Researcher: The surface in question belongs to a bacterial 8-oxo-dGTP diphosphatase, where a nanobody covers several strands, their neighbouring loops and part of a helix.

The target sequence is MIYKKIPKDFSPKFQVVSCYLEYQGTLLFLHRPEHKSQGGKWGMPAGKVEAGETTEEALVREIKEEAGVEINKNKLHYLDKIAVRHSEYDFIYHMYKIELNEIPKIKINPAEHQDYKWATPQDALSLDLVTDLDECIKMYH

The starting nanobody is QVQLQESGGGLVQAGGSLRLSCAASGSLLSTYLTGWYRQAPGKQREFVAISFLLLIRDAGSVKGRFTISRDNAKNTVYLQMNSLEPEDTAVYYCNVLEEDGEYWGQGTQVTVSA

The predicted pose of the binder on its target:
Amino acid sequence: MIYKKIPKDFSPKFQVVSCYLEYQGTLLFLHRPEHKSQGGKWGMPAGKVEAGETTEEALVREIKEEAGVEINKNKLHYLDKIAVRHSEYDFIYHMYKIELNEIPKIKINPAEHQDYKWATPQDALSLDLVTDLDECIKMYH
Amino acid sequence: QVQLQESGGGLVQAGGSLRLSCAASGSLLSTYLTGWYRQAPGKQREFVAISFLLLIRDAGSVKGRFTISRDNAKNTVYLQMNSLEPEDTAVYYCNVLEEDGEYWGQGTQVTVSA
Repeated sequence: MIYKKIPKDFSPKFQVVSCYLEYQGTLLFLHRPEHKSQGGKWGMPAGKVEAGETTEEALVREIKEEAGVEINKNKLHYLDKIAVRHSEYDFIYHMYKIELNEIPKIKINPAEHQDYKWATPQDALSLDLVTDLDECIKMYH
Repeated sequence: QVQLQESGGGLVQAGGSLRLSCAASGSLLSTYLTGWYRQAPGKQREFVAISFLLLIRDAGSVKGRFTISRDNAKNTVYLQMNSLEPEDTAVYYCNVLEEDGEYWGQGTQVTVSA
């Protein structure tokens, strides 16, 4: 079952966070390395919440690891969450955005990604996006 | 009611590749989780790969050799399997989870010979 309202006794096995980094109407996209799952496709900052982290702390870590950008967690905007109850596992998927006042210096970790691009939501739909990212962009932009 | 039909299984030599397909009949909601699972003889069914929004995970046992994808125009989910090993021999099942329910295919056999 997929729930937009989390059931009261829902006990997720793990949590996932994702974030739209916005600058002047554009979003940051990251180019996956060819050798990884969905290699050569474009994605955005996302990852699993580690033990002892809040969802915001996980995003600060993931964005720094993937794009080399330091963000202020107090400026994160929570968009939505989806609870997933699966026969094998339960989890919560959290979606955030942050509007940046200045264009950040992107420092790609070559072990994680091969390139980056700023694109409007409309232009991004022409990229070879990772699975479901086109639907995710349409949902929130 | 959604029905899932897997195809693309078969016999392949170690080091080879296969692409499994999972065709969905009926209307899927705009947002759904999809995944691939496998069951070898005498073993429990195990997770292979899932995709939901920006979440893309594969099992450690397949470690980047398998890629989940989908073609919304064809209402089809794929599993690209590369660098196949005899240990990948199993029945492979596709799975779709949406707001109204969870659906499983009947499975397709993949056999990897040494």

Modeller: Every structure and binding effect here is computed, not measured. Numbering runs sequentially along each chain, with no antibody scheme. Each design is compared with the reference, the best one so far.

Researcher: What does L54N do, in the binder's CDR2?

Modeller: The starting design has no reliable pose, so L54 has no assignable partners. The predicted effect is negative. The pose remains uncertain with asparagine, leaving no contacts to explain why.

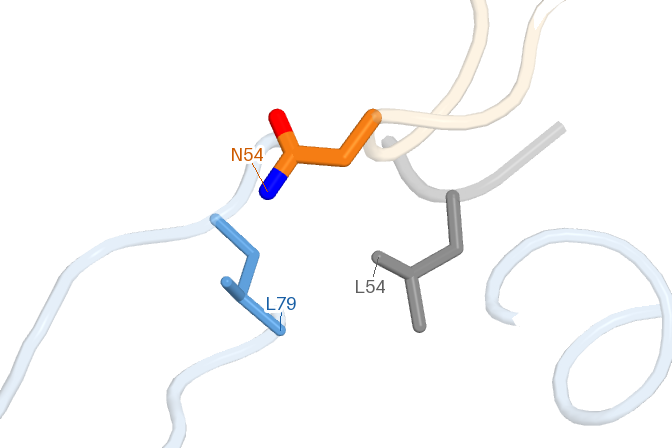
L54N near target L79, with the old binder laid onto the new pose; the old side chain is gray, the new one orange and target residues blue. Here and below, any dashes link polar atoms that lie close in one sampled model; only those that persist from model to model count as bonds in the text.

Researcher: And its neighbour, L55Y?

Modeller: L55 likewise has no known partners. The modelled interaction gets much stronger, and this design becomes the reference. A definite pose emerges, with Y55 against target F14, V16 and Y93. The broad ring probably fills this hydrophobic, aromatic patch better than leucine, anchoring CDR2.

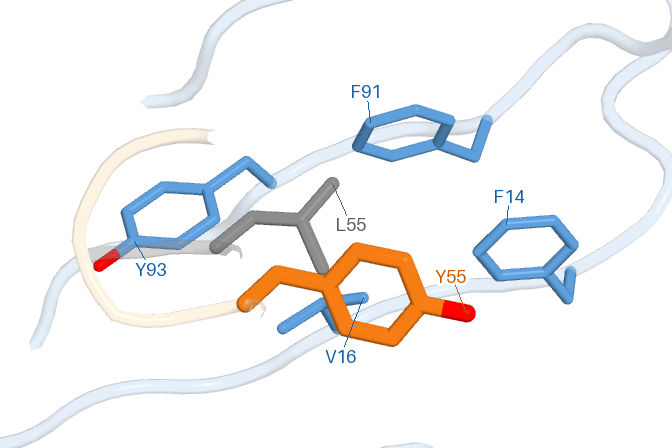
L55Y with target F14, V16, F91 and Y93.

Researcher: With that tyrosine in place, what about L54N plus E98N?

Modeller: Binder L54 now lies against target G43, M44, A46, Y93, V130 and L133, with a backbone hydrogen bond to Y93. E98, in CDR3, grazes target M1 and I2. The pair underperforms badly in silico, and the pose becomes uncertain. Burying a polar amide in leucine's greasy pocket is a plausible cause, though the mutations aren't separated.

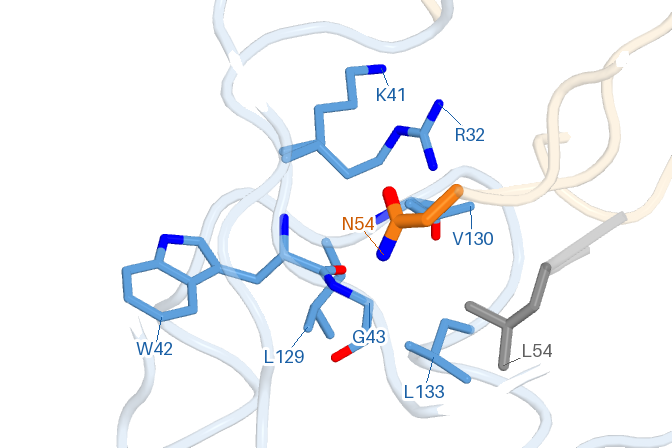
L54N, laid onto the earlier design's pose, with target residues including G43, V130 and L133.

Researcher: How does S51Y fare?

Modeller: This CDR2 serine hydrogen-bonds to target Q38. The mutation is expected to hurt greatly. No dependable pose remains, perhaps because tyrosine cannot fit where a small hydroxyl made that bond.

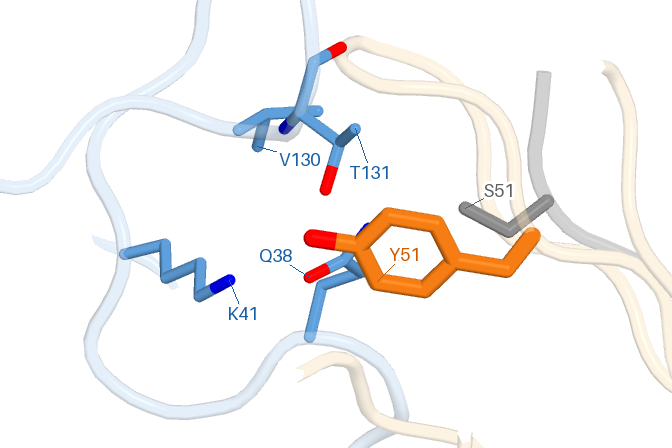
S51Y, laid onto the earlier design's pose, with target Q38, K41, V130 and T131.

Researcher: Suppose it's S51H, together with I56V?

Modeller: Besides serine's bond to Q38, that involves binder I56, which rests on target R32, S37, Q38 and V130. The predicted effect is strongly negative, again without a settled pose. Histidine may crowd the serine site, and valine offers less packing surface; either could be responsible.

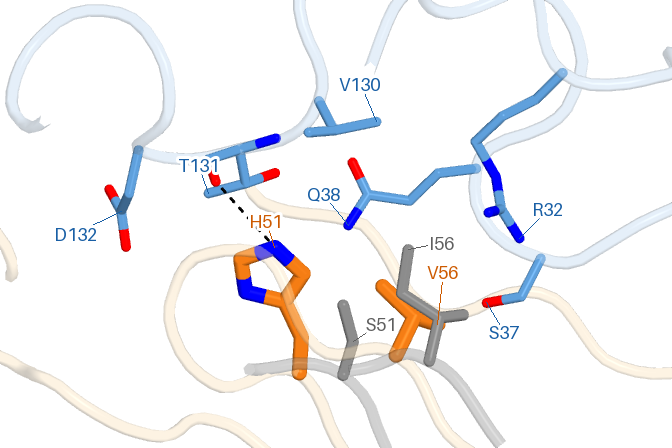
I56V and S51H with target R32, S37, Q38, V130, T131 and D132.

Researcher: What about I56F alone?

Modeller: Replacing the isoleucine that touches those four target residues makes the modelled interaction weaker. F56 only brushes S37 and Q38. Binder F52, L53 and R57 gain contacts, but the hydrogen bonds from S51 to target Q38 and Y32 to target D132 disappear, as does Y37's packing on target E88. The ring seems to suit this spot less well than a branched chain.

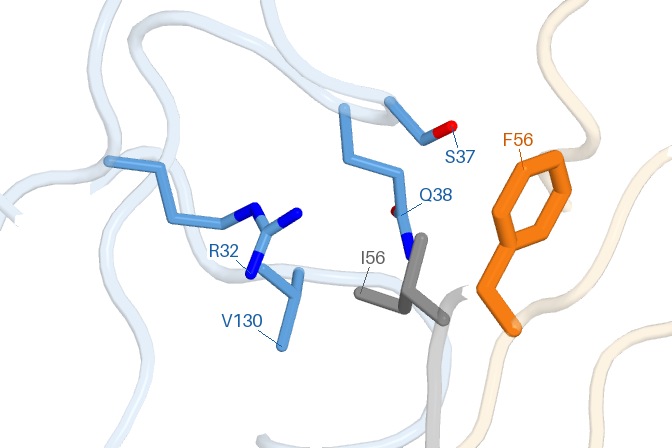
I56F with target R32, S37, Q38 and V130.

Researcher: What happens with L33V in CDR1 and E99I in CDR3?

Modeller: L33 sits against target F91, while E99 skims target M1 and I2. The design underperforms by a wide margin in silico. V33 touches target I2 and V84 instead, and I99 stays peripheral. Binder E98 gains a backbone bond to I2, while E102 loses its bond to the backbone of target S87. Valine may be too short to reach F91, but its effect isn't isolated.

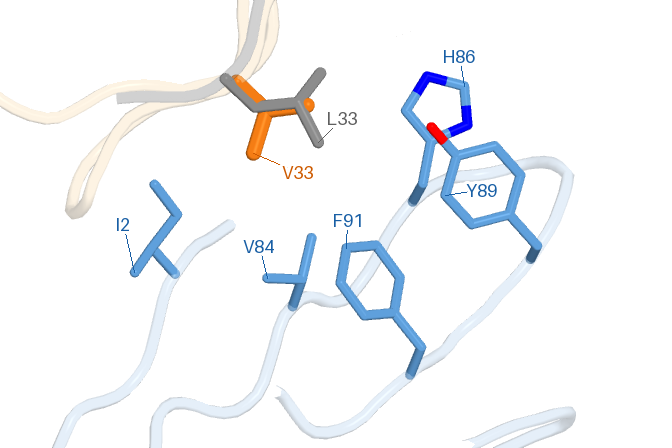
L33V with target I2, V84, H86, Y89 and F91.

Researcher: And L97V, in CDR3?

Modeller: L97 contacts target M1, I2 and H86. This mutation is expected to help, and it joins the reference. Valine keeps M1 and H86 but releases I2, which now packs against binder F52 and forms a backbone-to-backbone hydrogen bond with binder E98. The smaller side chain may let the target's N-terminal strand settle closer.

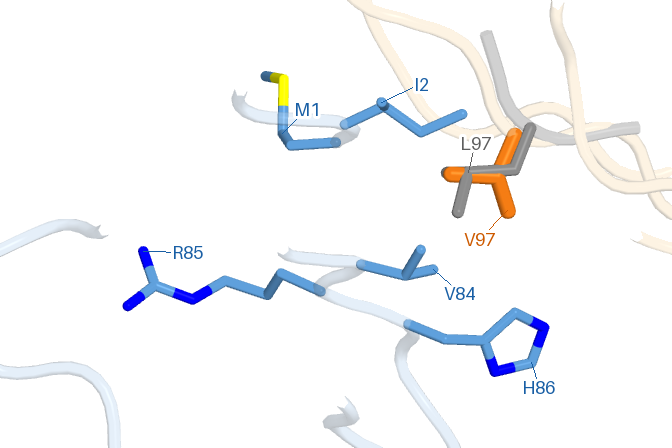
L97V with target M1, I2, V84, R85 and H86.

Researcher: What do R57E and E98N do together?

Modeller: R57, in CDR2, hardly reaches target K48, and E98 has that backbone bond to I2. The predicted effect is positive, so both are carried forward. E57 forms a salt bridge with K48, and binder Y55 also packs against that lysine. N98 retains the backbone bond, though binder E102 loses a hydrogen bond to target H86. Turning like charges into opposite ones is the likeliest explanation, without a single mutation to confirm it.

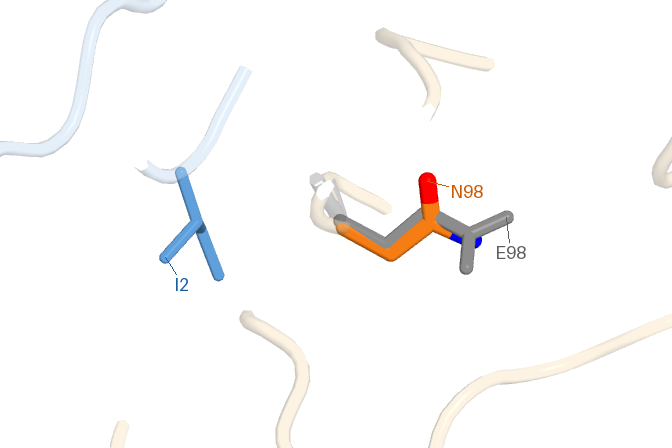
E98N with target I2.

Researcher: Further along CDR3, how about E102Y?

Modeller: E102 lies against target H86 and S87, hydrogen-bonding to both the side chain and backbone of S87. With tyrosine, the modelled interaction gets weaker. Y102 packs against target M1, R85 and H86 and bonds to the backbones of M1 and R85, while binder F47 and E99 gain contacts. However, target E88 loses its packing with binder Y37 and its salt bridge with binder R45. The new contacts apparently don't repay the loosened hold on that loop.

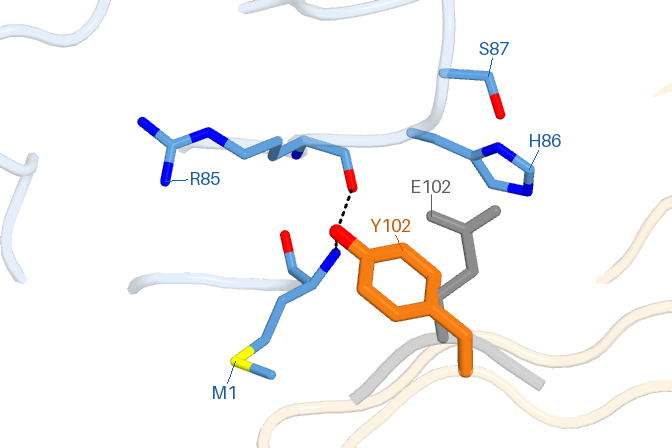
E102Y with target M1, R85, H86 and S87.

Researcher: Back in CDR2, what of F52N with L54F?

Modeller: F52 nestles among target I2, I82, V84, F91 and Y93, and L54 occupies its pocket between A46, V130 and L133. The combination is expected to hurt severely. Its pose cannot be placed with confidence. Asparagine would give up a broad nonpolar contact, and phenylalanine might overfill the pocket, so both are suspects.

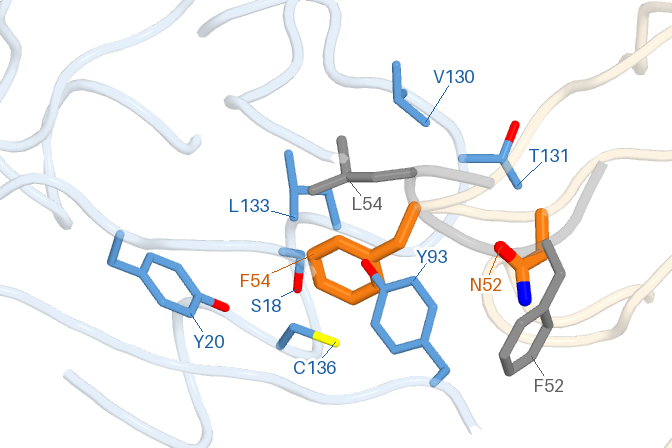
L54F and F52N, laid onto the earlier design's pose, with target residues including Y93, V130, L133 and C136.

Researcher: And S51A with F52L?

Modeller: These replace the serine bonded to target Q38 and the ring in that hydrophobic cluster. The modelled interaction gets far weaker. A51 makes no lasting contact, and L52 keeps only target F91. Alanine lacks the hydroxyl and leucine covers less than the ring, so staying small at 51 and hydrophobic at 52 appears insufficient.

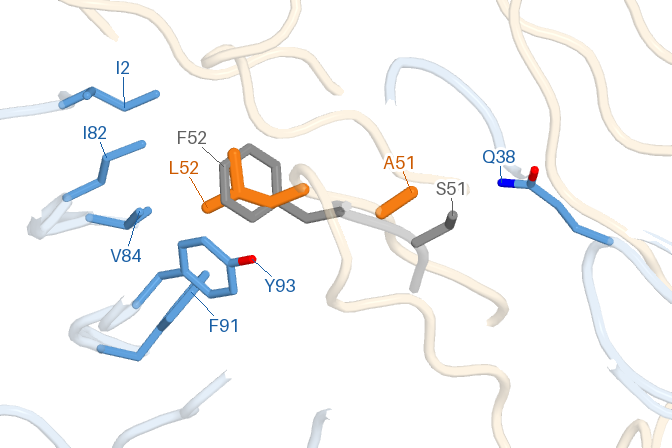
F52L and S51A with target I2, Q38, I82, V84, F91 and Y93.

Researcher: What comes of Y32R and L53I?

Modeller: Binder Y32, in CDR1, bonds through its backbone to target D132, and L53 touches target Y93, D132 and C136. This design outperforms the reference in silico and replaces it. Binder R32 keeps the backbone bond, while I53 trades D132 for L133. Binder L33 extends onto target V84, H86 and Y89, although V97 leaves H86 and a salt bridge between E99 and target K4 is lost. Better nonpolar packing may explain the gain, but neither mutation can take sole credit.

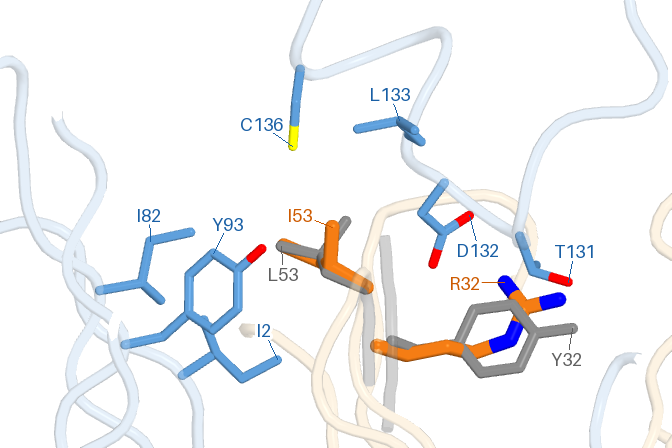
L53I and Y32R with target residues including Y93, D132, L133 and C136.

Researcher: From there, what about L33V plus L54F?

Modeller: L33 now spans target V84, H86, Y89 and F91, and L54 still fills its pocket. The predicted effect is sharply negative, with no trustworthy pose. Each mutation has already appeared in another poor pairing, which suggests, without proving, that both sites prefer leucine's shape.

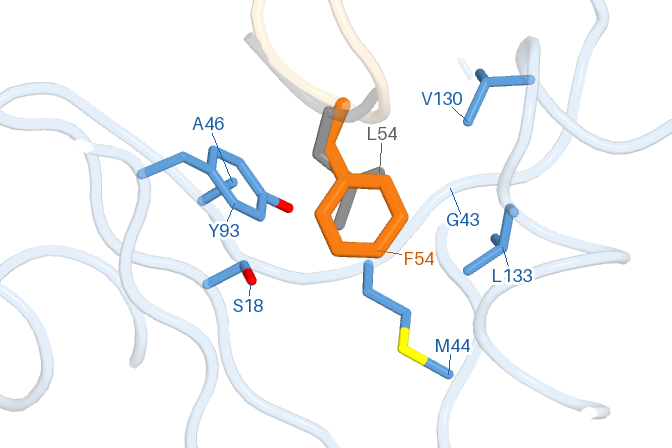
L54F with target residues including G43, M44, A46, Y93, V130 and L133.

Researcher: How do L29Y and F52Y fare?

Modeller: L29, in CDR1, has no persistent partner, whereas F52 sits in the cluster around target I82 and V84. The pair underperforms heavily in silico, and the pose is unresolved. An added hydroxyl may be unwelcome in that nonpolar cluster, though the bulkier residue at 29 could also contribute.

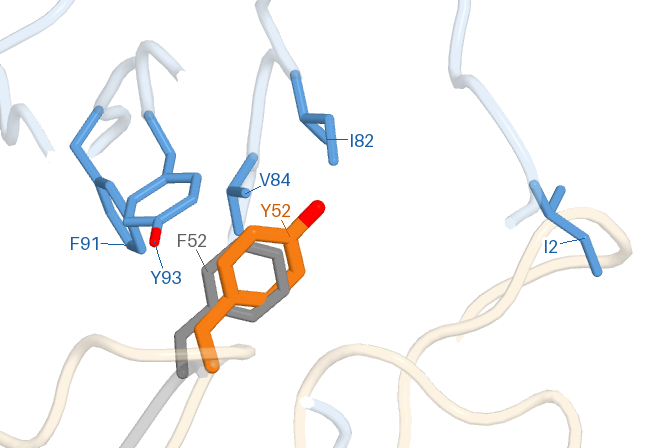
F52Y with target I2, I82, V84, F91 and Y93.

Researcher: And L29G by itself?

Modeller: That removes a side chain with no regular target contact. The modelled interaction is essentially unchanged, and the reference stays. Glycine makes no steady contact either, so leucine probably contributes little here.

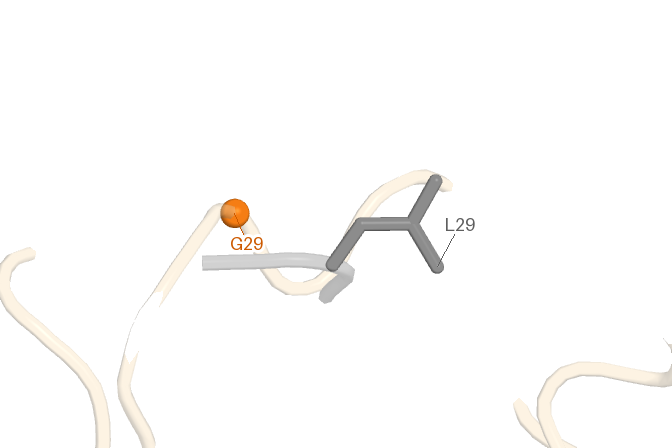
L29G, with no target residue close enough to be drawn.

Researcher: What about I56F with N95K?

Modeller: I56 rests on target R32, S37, Q38 and V130, and N95, in CDR3, hydrogen-bonds to target H86. Together the mutations are expected to hurt. F56 keeps all four partners this time, and K95 keeps H86 while adding a salt bridge to target E88. Binder Y37 gains a bond to E88 but loses its hold on H86, and binder L33 leaves target Y89. That rearrangement may outweigh the salt bridge, although I56F was also unfavorable alone.

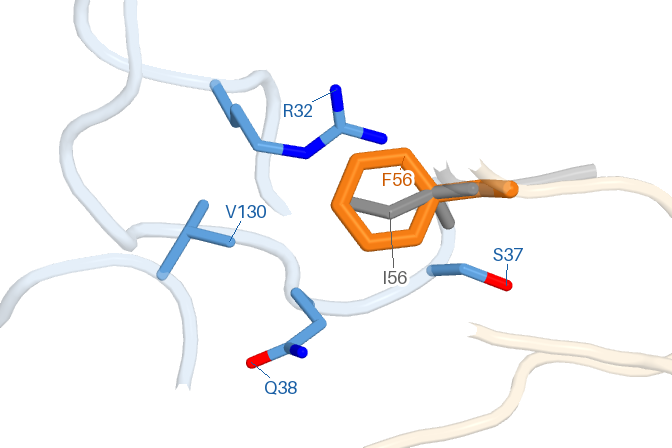
I56F with target R32, S37, Q38 and V130.

Researcher: Which design is best overall?

Modeller: The one carrying Y32R, L53I, L55Y, R57E, L97V and E98N. It far outperforms the start in silico and has a confidently predicted interface.

Its sequence is QVQLQESGGGLVQAGGSLRLSCAASGSLLSTRLTGWYRQAPGKQREFVAISFILYIEDAGSVKGRFTISRDNAKNTVYLQMNSLEPEDTAVYYCNVVNEDGEYWGQGTQVTVSA

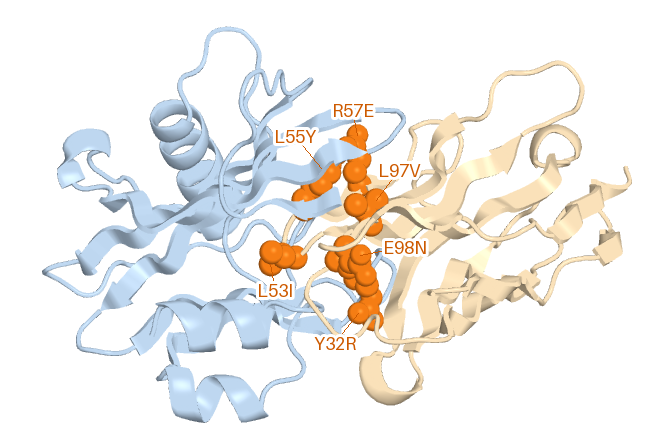
The whole final complex, with the target pale blue, the binder pale orange and side chains that differ from the start as orange spheres.

Researcher: So what does this target want from a binder?

Modeller: The predictions favor a closely fitted hydrophobic CDR2. That means tyrosine at 55 against target F14 and V16, phenylalanine at 52 against I82, V84 and F91, leucine at 54 in the pocket by V130 and L133, and isoleucines at 53 and 56. Outside CDR2, they favor leucine at 33 and a compact valine at 97.

Around that core they favor matched polar partners: binder S51 with target Q38, binder E57 with target K48, and binder Y37, R45, N95 and E102 along the target's H86 to Y89 stretch. Binder positions 32 and 98 bond through their backbones, so their side-chain needs are less clear.

They argue against polar or resized replacements at 52 and 54, rings at 51 and 56, and new contacts that cost the existing hold on target H86 and E88, though several of those lessons rest on paired mutations.